Redesigning a minibinder for 8-oxo-dGTP diphosphatase

The target is 8-oxo-dGTP diphosphatase from Bacillota: MKTVDVVCGALIRNGKVMIARRVSDVSGGWYEFPGGKVEPGETGPEALKREWQEELGMEITDIQWLADGEDRQPDGLIRLRCYTCTSTQDPELRVHDDMVWTTPDHIYDWHFFESDRHLVEALKRRMEGDALHRQTGPQGDAG

The starting binder is: SREEIRRGFRELAEELKEEAEEVLRFVREGGGSAEEARRRFDRLMERVNRPIRFFEYAMGEDDEEDRELLERFQEFFREVFREFEELMR

The two are predicted to dock like this:
């Protein structure tokens, strides 16, 4: 059985997250958090930066671990590490044929893999926490 | 090994081809609502697109035999997709 380590990124901007659909899919495709394989010697964040530059032409920052996942296949296992990230650049779609901005509550209005539902749930909690933090500030006092 | 991964991929591909024929037959025979047909087809396509990811990650892009195997799989299911869409018109 082959195990492959993969990273993916949930780019957050203006209260939304970017998802993209790969051209290699055969049925109009499924949207994903873009990413790819971790190469020997790379940390997860290093792999994510490389993949986003290669696939989207984007420099990403504020890379923070979000959640882990697994994708079991008949002859293998993908071990997935998902991160949130930010960028000020617009993507160049090099291996994707579409991208959309959505929210955790609406992400399944698109064809998005059901096996990634726990990542979406983690993302929802992260984004809700960030919104509350911005509104109340680090001090947490009546403001 | 690469041979084991290729064999597993081919075996899965045959299972998915059989499932595709069953879904297309279900639609041709008018066996359910358009919504049910779409749901069955979407489930099939999700299962088709997952092994594409694994094969690409596990095998890489540089081996011609692996590339050809993947391309034949993709071509077959692109035709399945086109037929389904025609039947749903």
């Amino acid at each position: 059985m082959k195990t492959v380590d993969v990273v993916c990124g949930a780019l957050i901007r203006n209260g939304k997250v970017m998802i993209a659909r790969r051209v290699s899919d055969v049925s109009g495709g499924w949207y994903e958090f873009p990413g790819g394989k971790v190469e020997p010697g790379e940390t997860g964040p290093e792999a994510l930066k490389r993949e986003w530059q290669e696939e989207l032409g984007m420099e990403i920052t504020d890379i923070q671990w979000l959640a882990d996942g697994e994708d079991r296949q008949p002859d293998g296992l993908i071990r997935l590490r998902c991160y949130t990230c930010t960028s000020t650049q617009d993507p160049e779609l090099r291996v994707h044929d579409d991208m959309v901005w959505t929210t955790p509550d609406h992400i399944y209005d698109w064809h998005f893999f059901e096996s990634d539902r726990h990542l979406v749930e983690a993302l929802k909690r992260r984004m809700e926490g960030d919104a509350l933090h911005r509104q109340t500030g680090p001090q947490g006092d009546a403001g | 090994s690469r041979e084991e991964i290729r064999r597993g991929f081919r075996e899965l591909a045959e299972e998915l081809k059989e499932e595709a024929e069953e879904v297309l037959r279900f639609v041709r025979e008018g066996g359910g609502s358009a919504e049910e047909a779409r749901r069955r087809f979407d489930r099939l396509m999700e299962r088709v697109n997952r092994p594409i990811r694994f094969f690409e990650y596990a095998m890489g892009e540089d081996d011609e035999e692996d590339r050809e195997l993947l391309e034949r799989f993709q071509e077959f299911f692109r035709e399945v997709f086109r037929e389904f869409e025609e039947l749903m018109r």

All structures and binding changes described here are computed predictions, not observations.

Trial 1. With G8R, M45I and F81E, the binder scores below the starting design. Position 8, in its first helix, trades a backbone hydrogen bond to the target's D75 for packing against P74. In the second and third helices, I45 and E81 both leave the target's S27, with I45 only grazing V26 and W30 and E81 settling on V26. Losing both contacts with S27 may contribute.

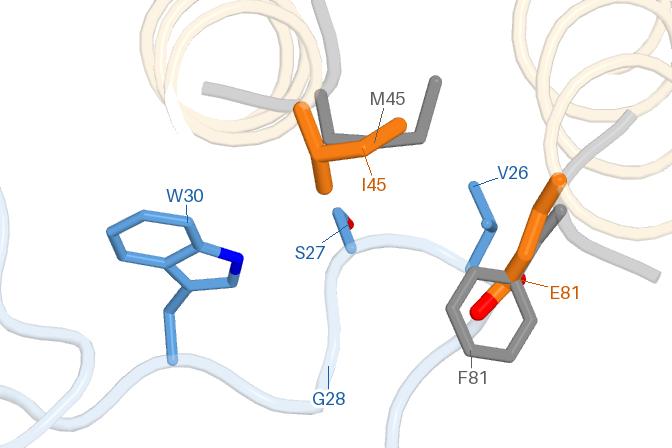
M45I and F81E near the target's V26, S27 and W30, with old side chains gray, new ones orange and target residues blue. Here and below, any dashes link polar atoms that lie close in one sampled model; the discussion ignores those that don't recur across predictions.

Trial 2. M45Y, R50H and F54Y together rank far lower than the start. The binder's original M45 rests on the target's S27, R50 forms a salt bridge with D71, and F54 lies against Q73, D75, G76 and I78. Histidine is shorter than arginine and usually uncharged, so it may not sustain that bridge, but the new complex is too uncertain to interpret.

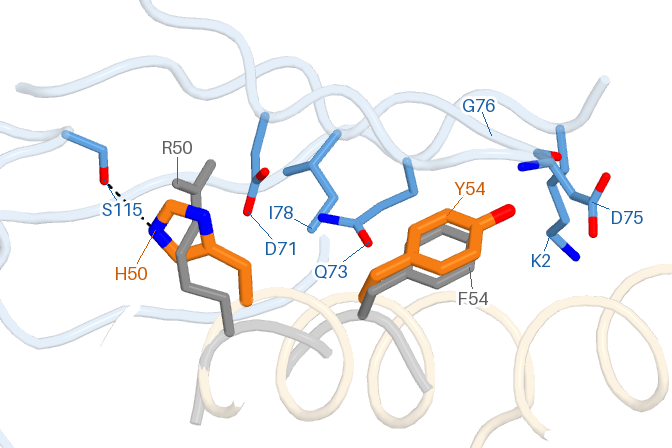
F54Y and R50H near the target's D71, Q73, D75 and I78.

Trial 3. The swaps P51A, F77M and F81H score above the start and make the best design so far. H81 keeps the contact with the target's S27, M77 loosens contact with V26, and A51 skims Q73 as proline did. The contacts offer no clear explanation. Replacing a proline may steady the second helix, and histidine may suit a serine neighbour better than phenylalanine does.

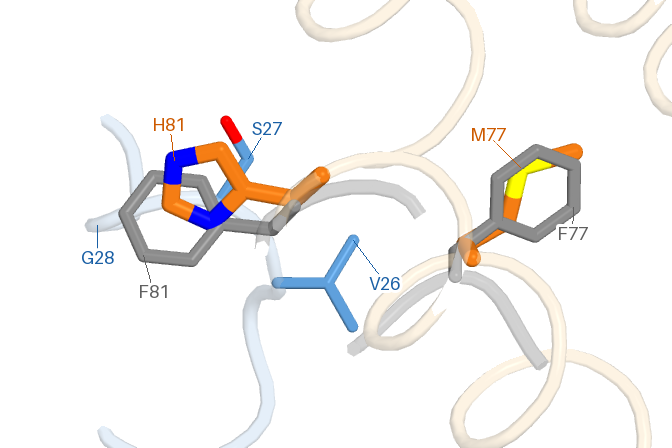
F81H and F77M beside the target's V26, S27 and G28.

Trial 4. Adding I5M, Q74R and M77L ranks the design lower than the best design so far. M5 still meets the target's K2, and L77 sits more snugly on V26. However, R74 gives up glutamine's hydrogen bond to the backbone of the target's S24, and the binder's E56 loses its bond to the same serine, which may outweigh the added packing.

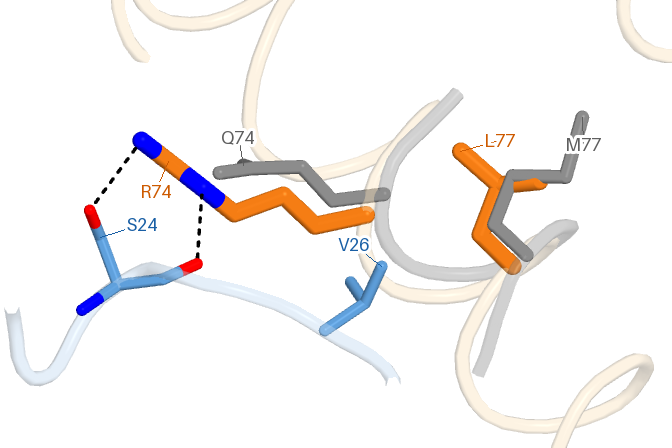
Q74R and M77L beside the target's S24 and V26.

Trial 5. The combination L12K, E46R and F54I scores far below the best design so far. K12 lets go of the target's P74. R46 retains W30 but loses F113 and the hydrogen bond to the E114 backbone, where glutamate makes a natural acceptor and arginine does not. Of phenylalanine's broad patch on the target, I54 keeps only I78. Any of these losses could matter.

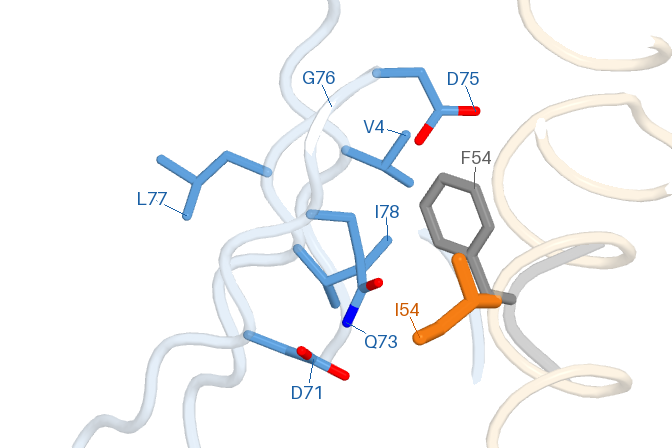
F54I near the target's Q73, D75, G76 and I78.

Trial 6. R53Y with Q74W ranks lower than the best design so far. In the second helix, R53 forms salt bridges with the target's D25 and E32, despite the nearby positive R22. Tyrosine gives these up, though it hydrogen bonds to the backbones of R22 and W30. W74 moves its backbone bond from the target's S24 to D25. These mixed changes single out no cause.

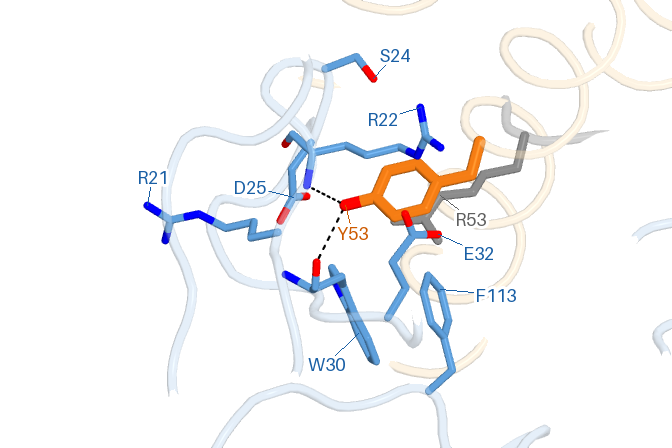
R53Y among the target's R22, D25, W30 and E32.

Trial 7. After M45L and H81F, the design scores below the best design so far. Both positions still touch the target's S27, but leucine does not reach W30 as the longer methionine does. The binder's I52 and R78 also slip off the target's V26, so thinner coverage of this loop is a plausible reason.

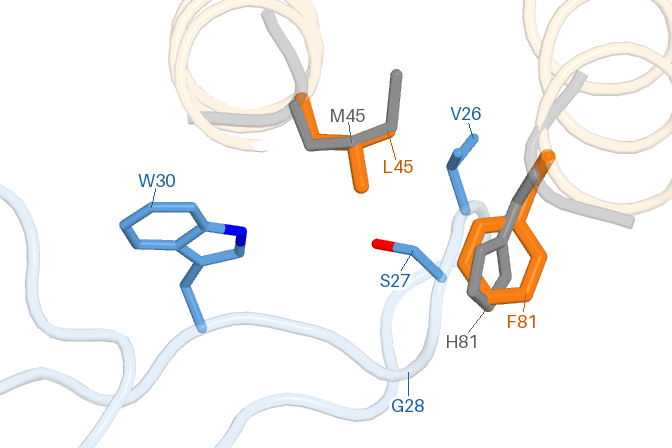
M45L and H81F near the target's V26, S27 and W30.

Trial 8. A design carrying E46N, F54I and E56D ranks far lower than the best design so far. Neutral N46 stays on the target's W30 and F113 but loses the E114 backbone bond. I54 covers less of the target than phenylalanine, and the shortened D56 no longer bonds to S24. Isoleucine branches close to the backbone and may fit position 54 awkwardly, though it is never tested alone.

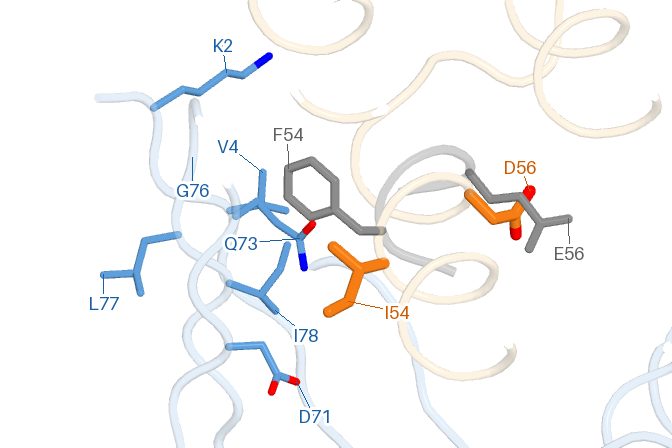
F54I and E56D, with the target's D71, Q73 and I78.

Trial 9. Two tyrosines, E46Y and V48Y, leave the design scoring below the best design so far. Y46 retains the target's W30 and F113 but bonds to the backbone of S115 instead of E114. Y48 gains packing on the target's V26, while the binder's N49 and I52 lose their hold there. The added bulk may simply displace useful contacts.

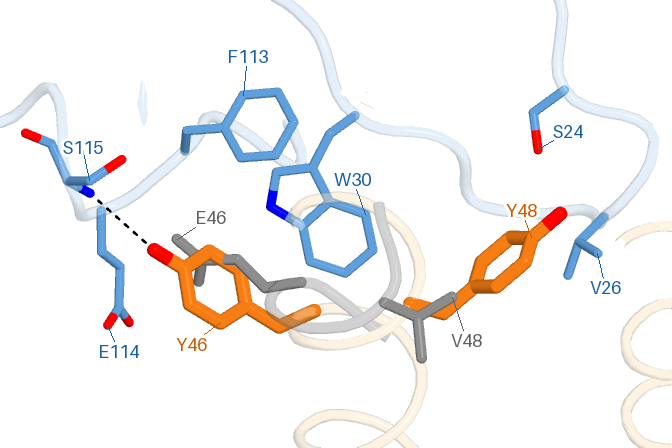
E46Y and V48Y near the target's V26, W30, F113 and S115.

Trial 10. M45W, F54S and Q74L rank about level with the best design so far, which stays in place. W45 lies against the target's V26 and W30 and bonds to the S27 backbone. S54 sheds most of phenylalanine's packing but hydrogen bonds to the target's D75, while L74 exchanges the S24 bond for packing on D25. Gains may offset losses, and a large hydrophobic residue at 54 is apparently not essential.

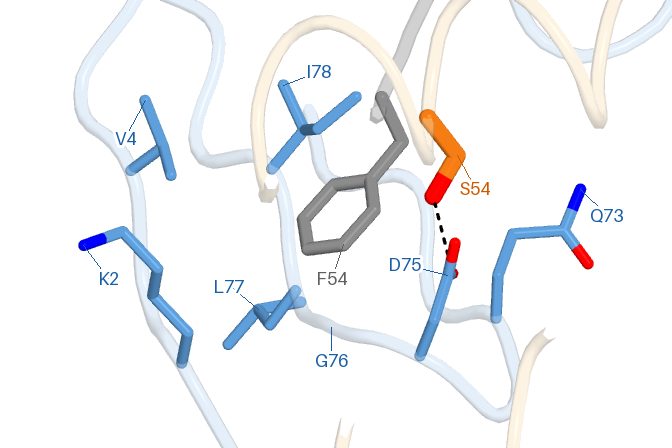
F54S near the target's Q73, D75 and I78.

Trial 11. With G8R, V27L and H81E, the design scores about the same as the best design so far and is set aside. R8 rests against the target's D75, which glycine only brushed, and the binder's position 27 stays off the interface. E81 adds hydrogen bonds to the backbones of the target's S27 and G28. The extra contacts bring no clear net benefit.

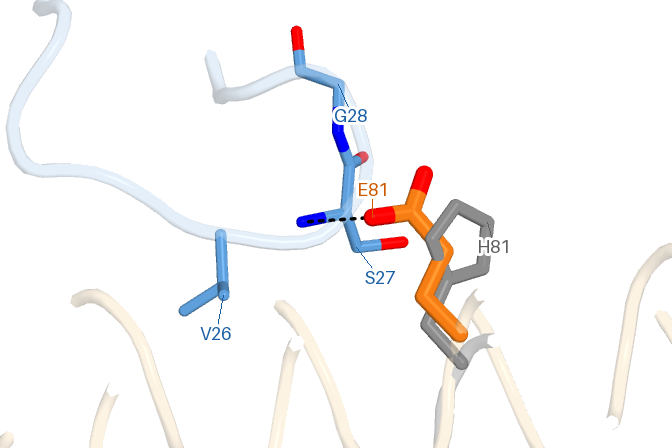
H81E beside the target's S27 and G28.

Trial 12. E46D and M77Q rank alongside the best design so far without replacing it. Aspartate loses the target's F113 but preserves the W30 contact and the E114 backbone bond, while Q77, like methionine, hardly meets V26. Designs with arginine, asparagine or tyrosine at 46 all lose that bond and rank lower, suggesting that an acid suits this position.

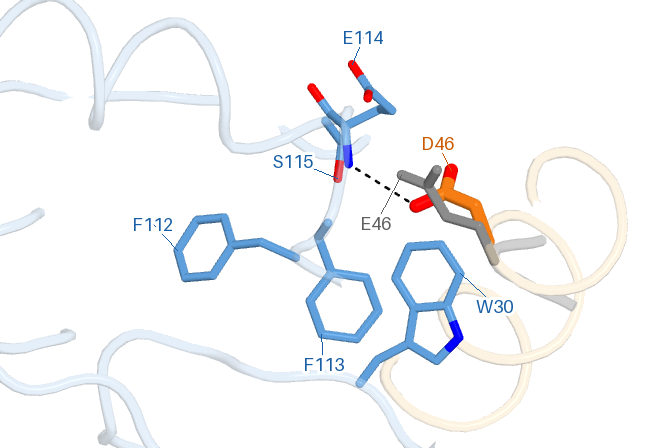
E46D near the target's W30, F113 and E114.

Trial 13. The pair F9L and R53L scores roughly even with the best design so far and is not kept. L53 touches the target's R22 and F113, losing the salt bridges to D25 and E32 but also the like charge beside R22. The binder shifts, L9 reaches the target's L77, and N49 bonds to S24 and S27. This rearrangement may compensate for the missing bridges.

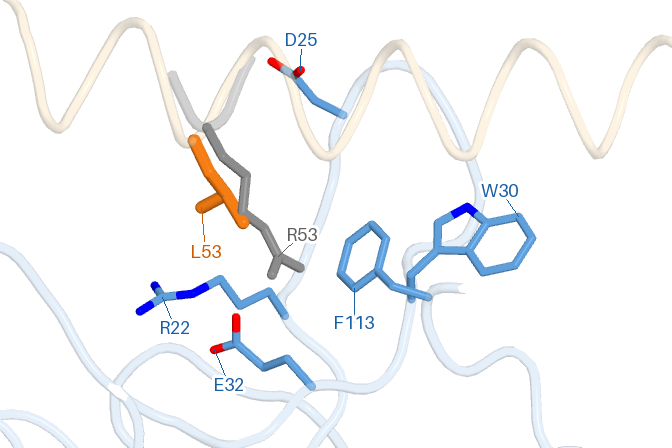
R53L among the target's R22, D25, E32 and F113.

Trial 14. L12R, D42F and F54L rank higher, giving a new best design so far. R12 extends the contact with the target's P74 to acidic D75. F42 replaces a hydrogen bond to the target's H111 with packing on H111 and W30, both natural partners for an aromatic ring. L54 keeps most of phenylalanine's patch, and the binder's R50 and A51 gain backbone hydrogen bonds with the target's Q73. The smaller leucine may allow a closer fit, but the credit cannot be divided.

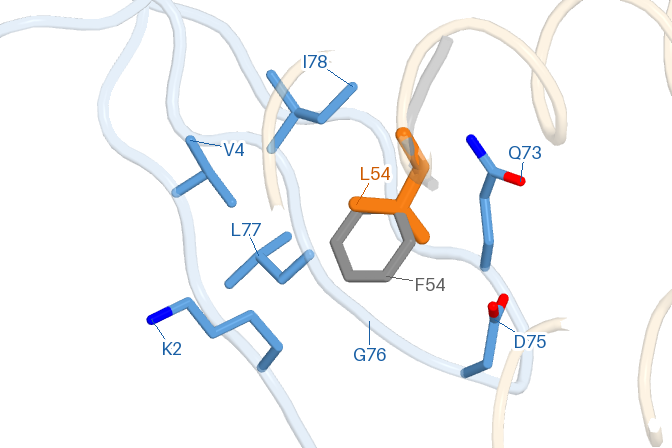
F54L against the target's Q73, D75, G76 and I78.

Trial 15. R12M, F42Y and V48Y score below the best design so far. M12 leaves the target's D75 for Q73, Y42 keeps W30 and H111, and Y48 bonds to D25 and presses on V26. The binder shifts, and its I5, M45 and N49 each lose a contact. Both designs with Y48 rank lower, hinting that this position takes bulk poorly.

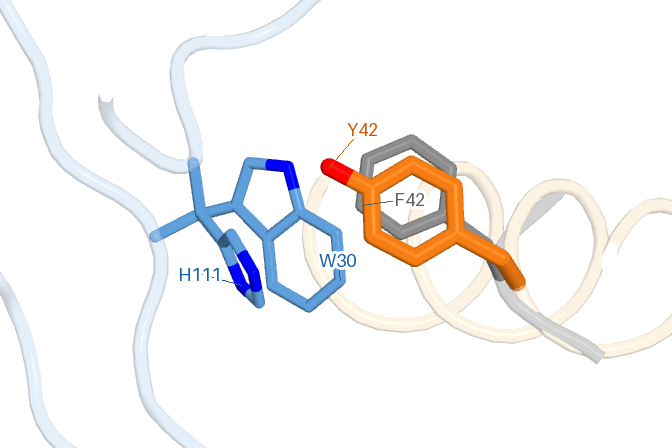
F42Y beside the target's W30 and H111.

Trial 16. With G8E and R43E, the design scores above the best design so far and takes its place. Where glycine only brushed the target's D75, E8 forms a salt bridge with K2, and the binder's L54 now touches that lysine too. E43, like the arginine before it, makes no lasting contact. The bridge is the likeliest explanation, although the binder's more negative charge could also contribute.

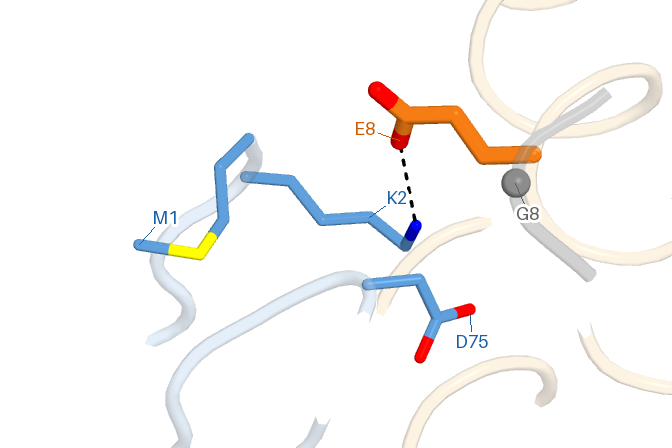
G8E near the target's K2 and D75.

Trial 17. E8M and Q74I rank far lower than the best design so far. M8 abandons the salt bridge with the target's K2 to lie against D75, G76 and I78, and I74 cannot keep glutamine's bond to S24. The binder's R50 and A51 also lose their bonds to the target's Q73. Since a design with L74 holds level in trial 10, the change at 8 may matter more.

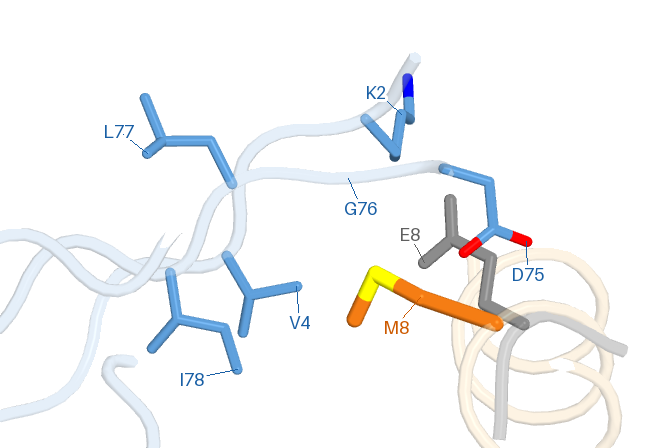
E8M near the target's K2, D75, G76 and I78, with the old binder laid onto the new pose.

Trial 18. I52Y, L54F and M77F score far below the best design so far. Y52 adds the target's S24 to its V26 contact, F54 adds L77 to leucine's patch, and F77 stays on V26. Yet the binder's E8 loses its bridge to the target's K2. Three larger side chains may disturb the fit despite touching more of the surface.

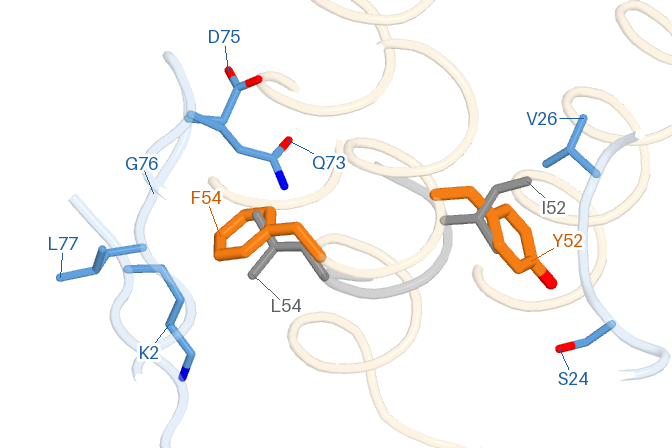
L54F and I52Y near the target's K2, S24, V26 and L77.

The best design overall comes from trial 16 and ranks far higher than the start, with a confidently predicted interface. It carries G8E, L12R, D42F, R43E, P51A, F54L, F77M and F81H.

Its sequence is: SREEIRREFRERAEELKEEAEEVLRFVREGGGSAEEARRRFFELMERVNRAIRLFEYAMGEDDEEDRELLERFQEFMREVHREFEELMR

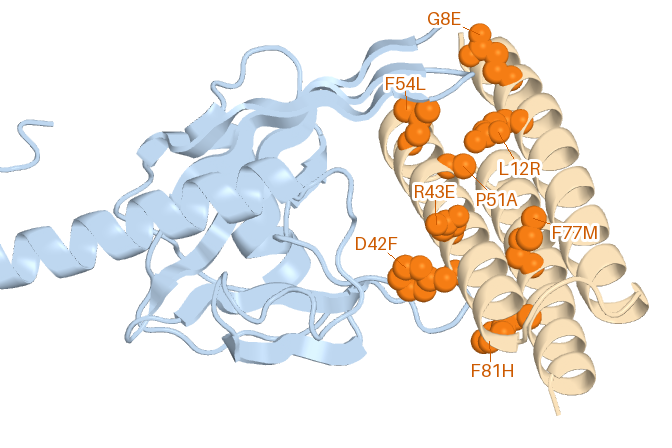
The final complex, with the target pale blue, the binder pale orange and side chains that differ from the start as orange spheres.

The predictions favor a binder whose second helix carries most of the interface. They point to phenylalanine at 42 and methionine at 45 against the target's W30, an acid at 46 for the E114 backbone, and leucine at 54 beside the target's Q73 to I78. The binder's N49, R50, R53 and Y57 complete this face, although the salt bridges of R53 appear replaceable. On the flanks, they favor glutamate at 8 for the target's K2, arginine at 12 near D75, and Q74, M77 and H81 along the target's S24 to S27 loop, with alanine replacing proline at 51.

They disfavor isoleucine at 54, tyrosine at 48, removing the acid at 8 or 46, and enlarging 52, 54 and 77 together. Because every trial combines swaps, each preference is an inference, and extra contacts alone do not ensure stronger predicted binding.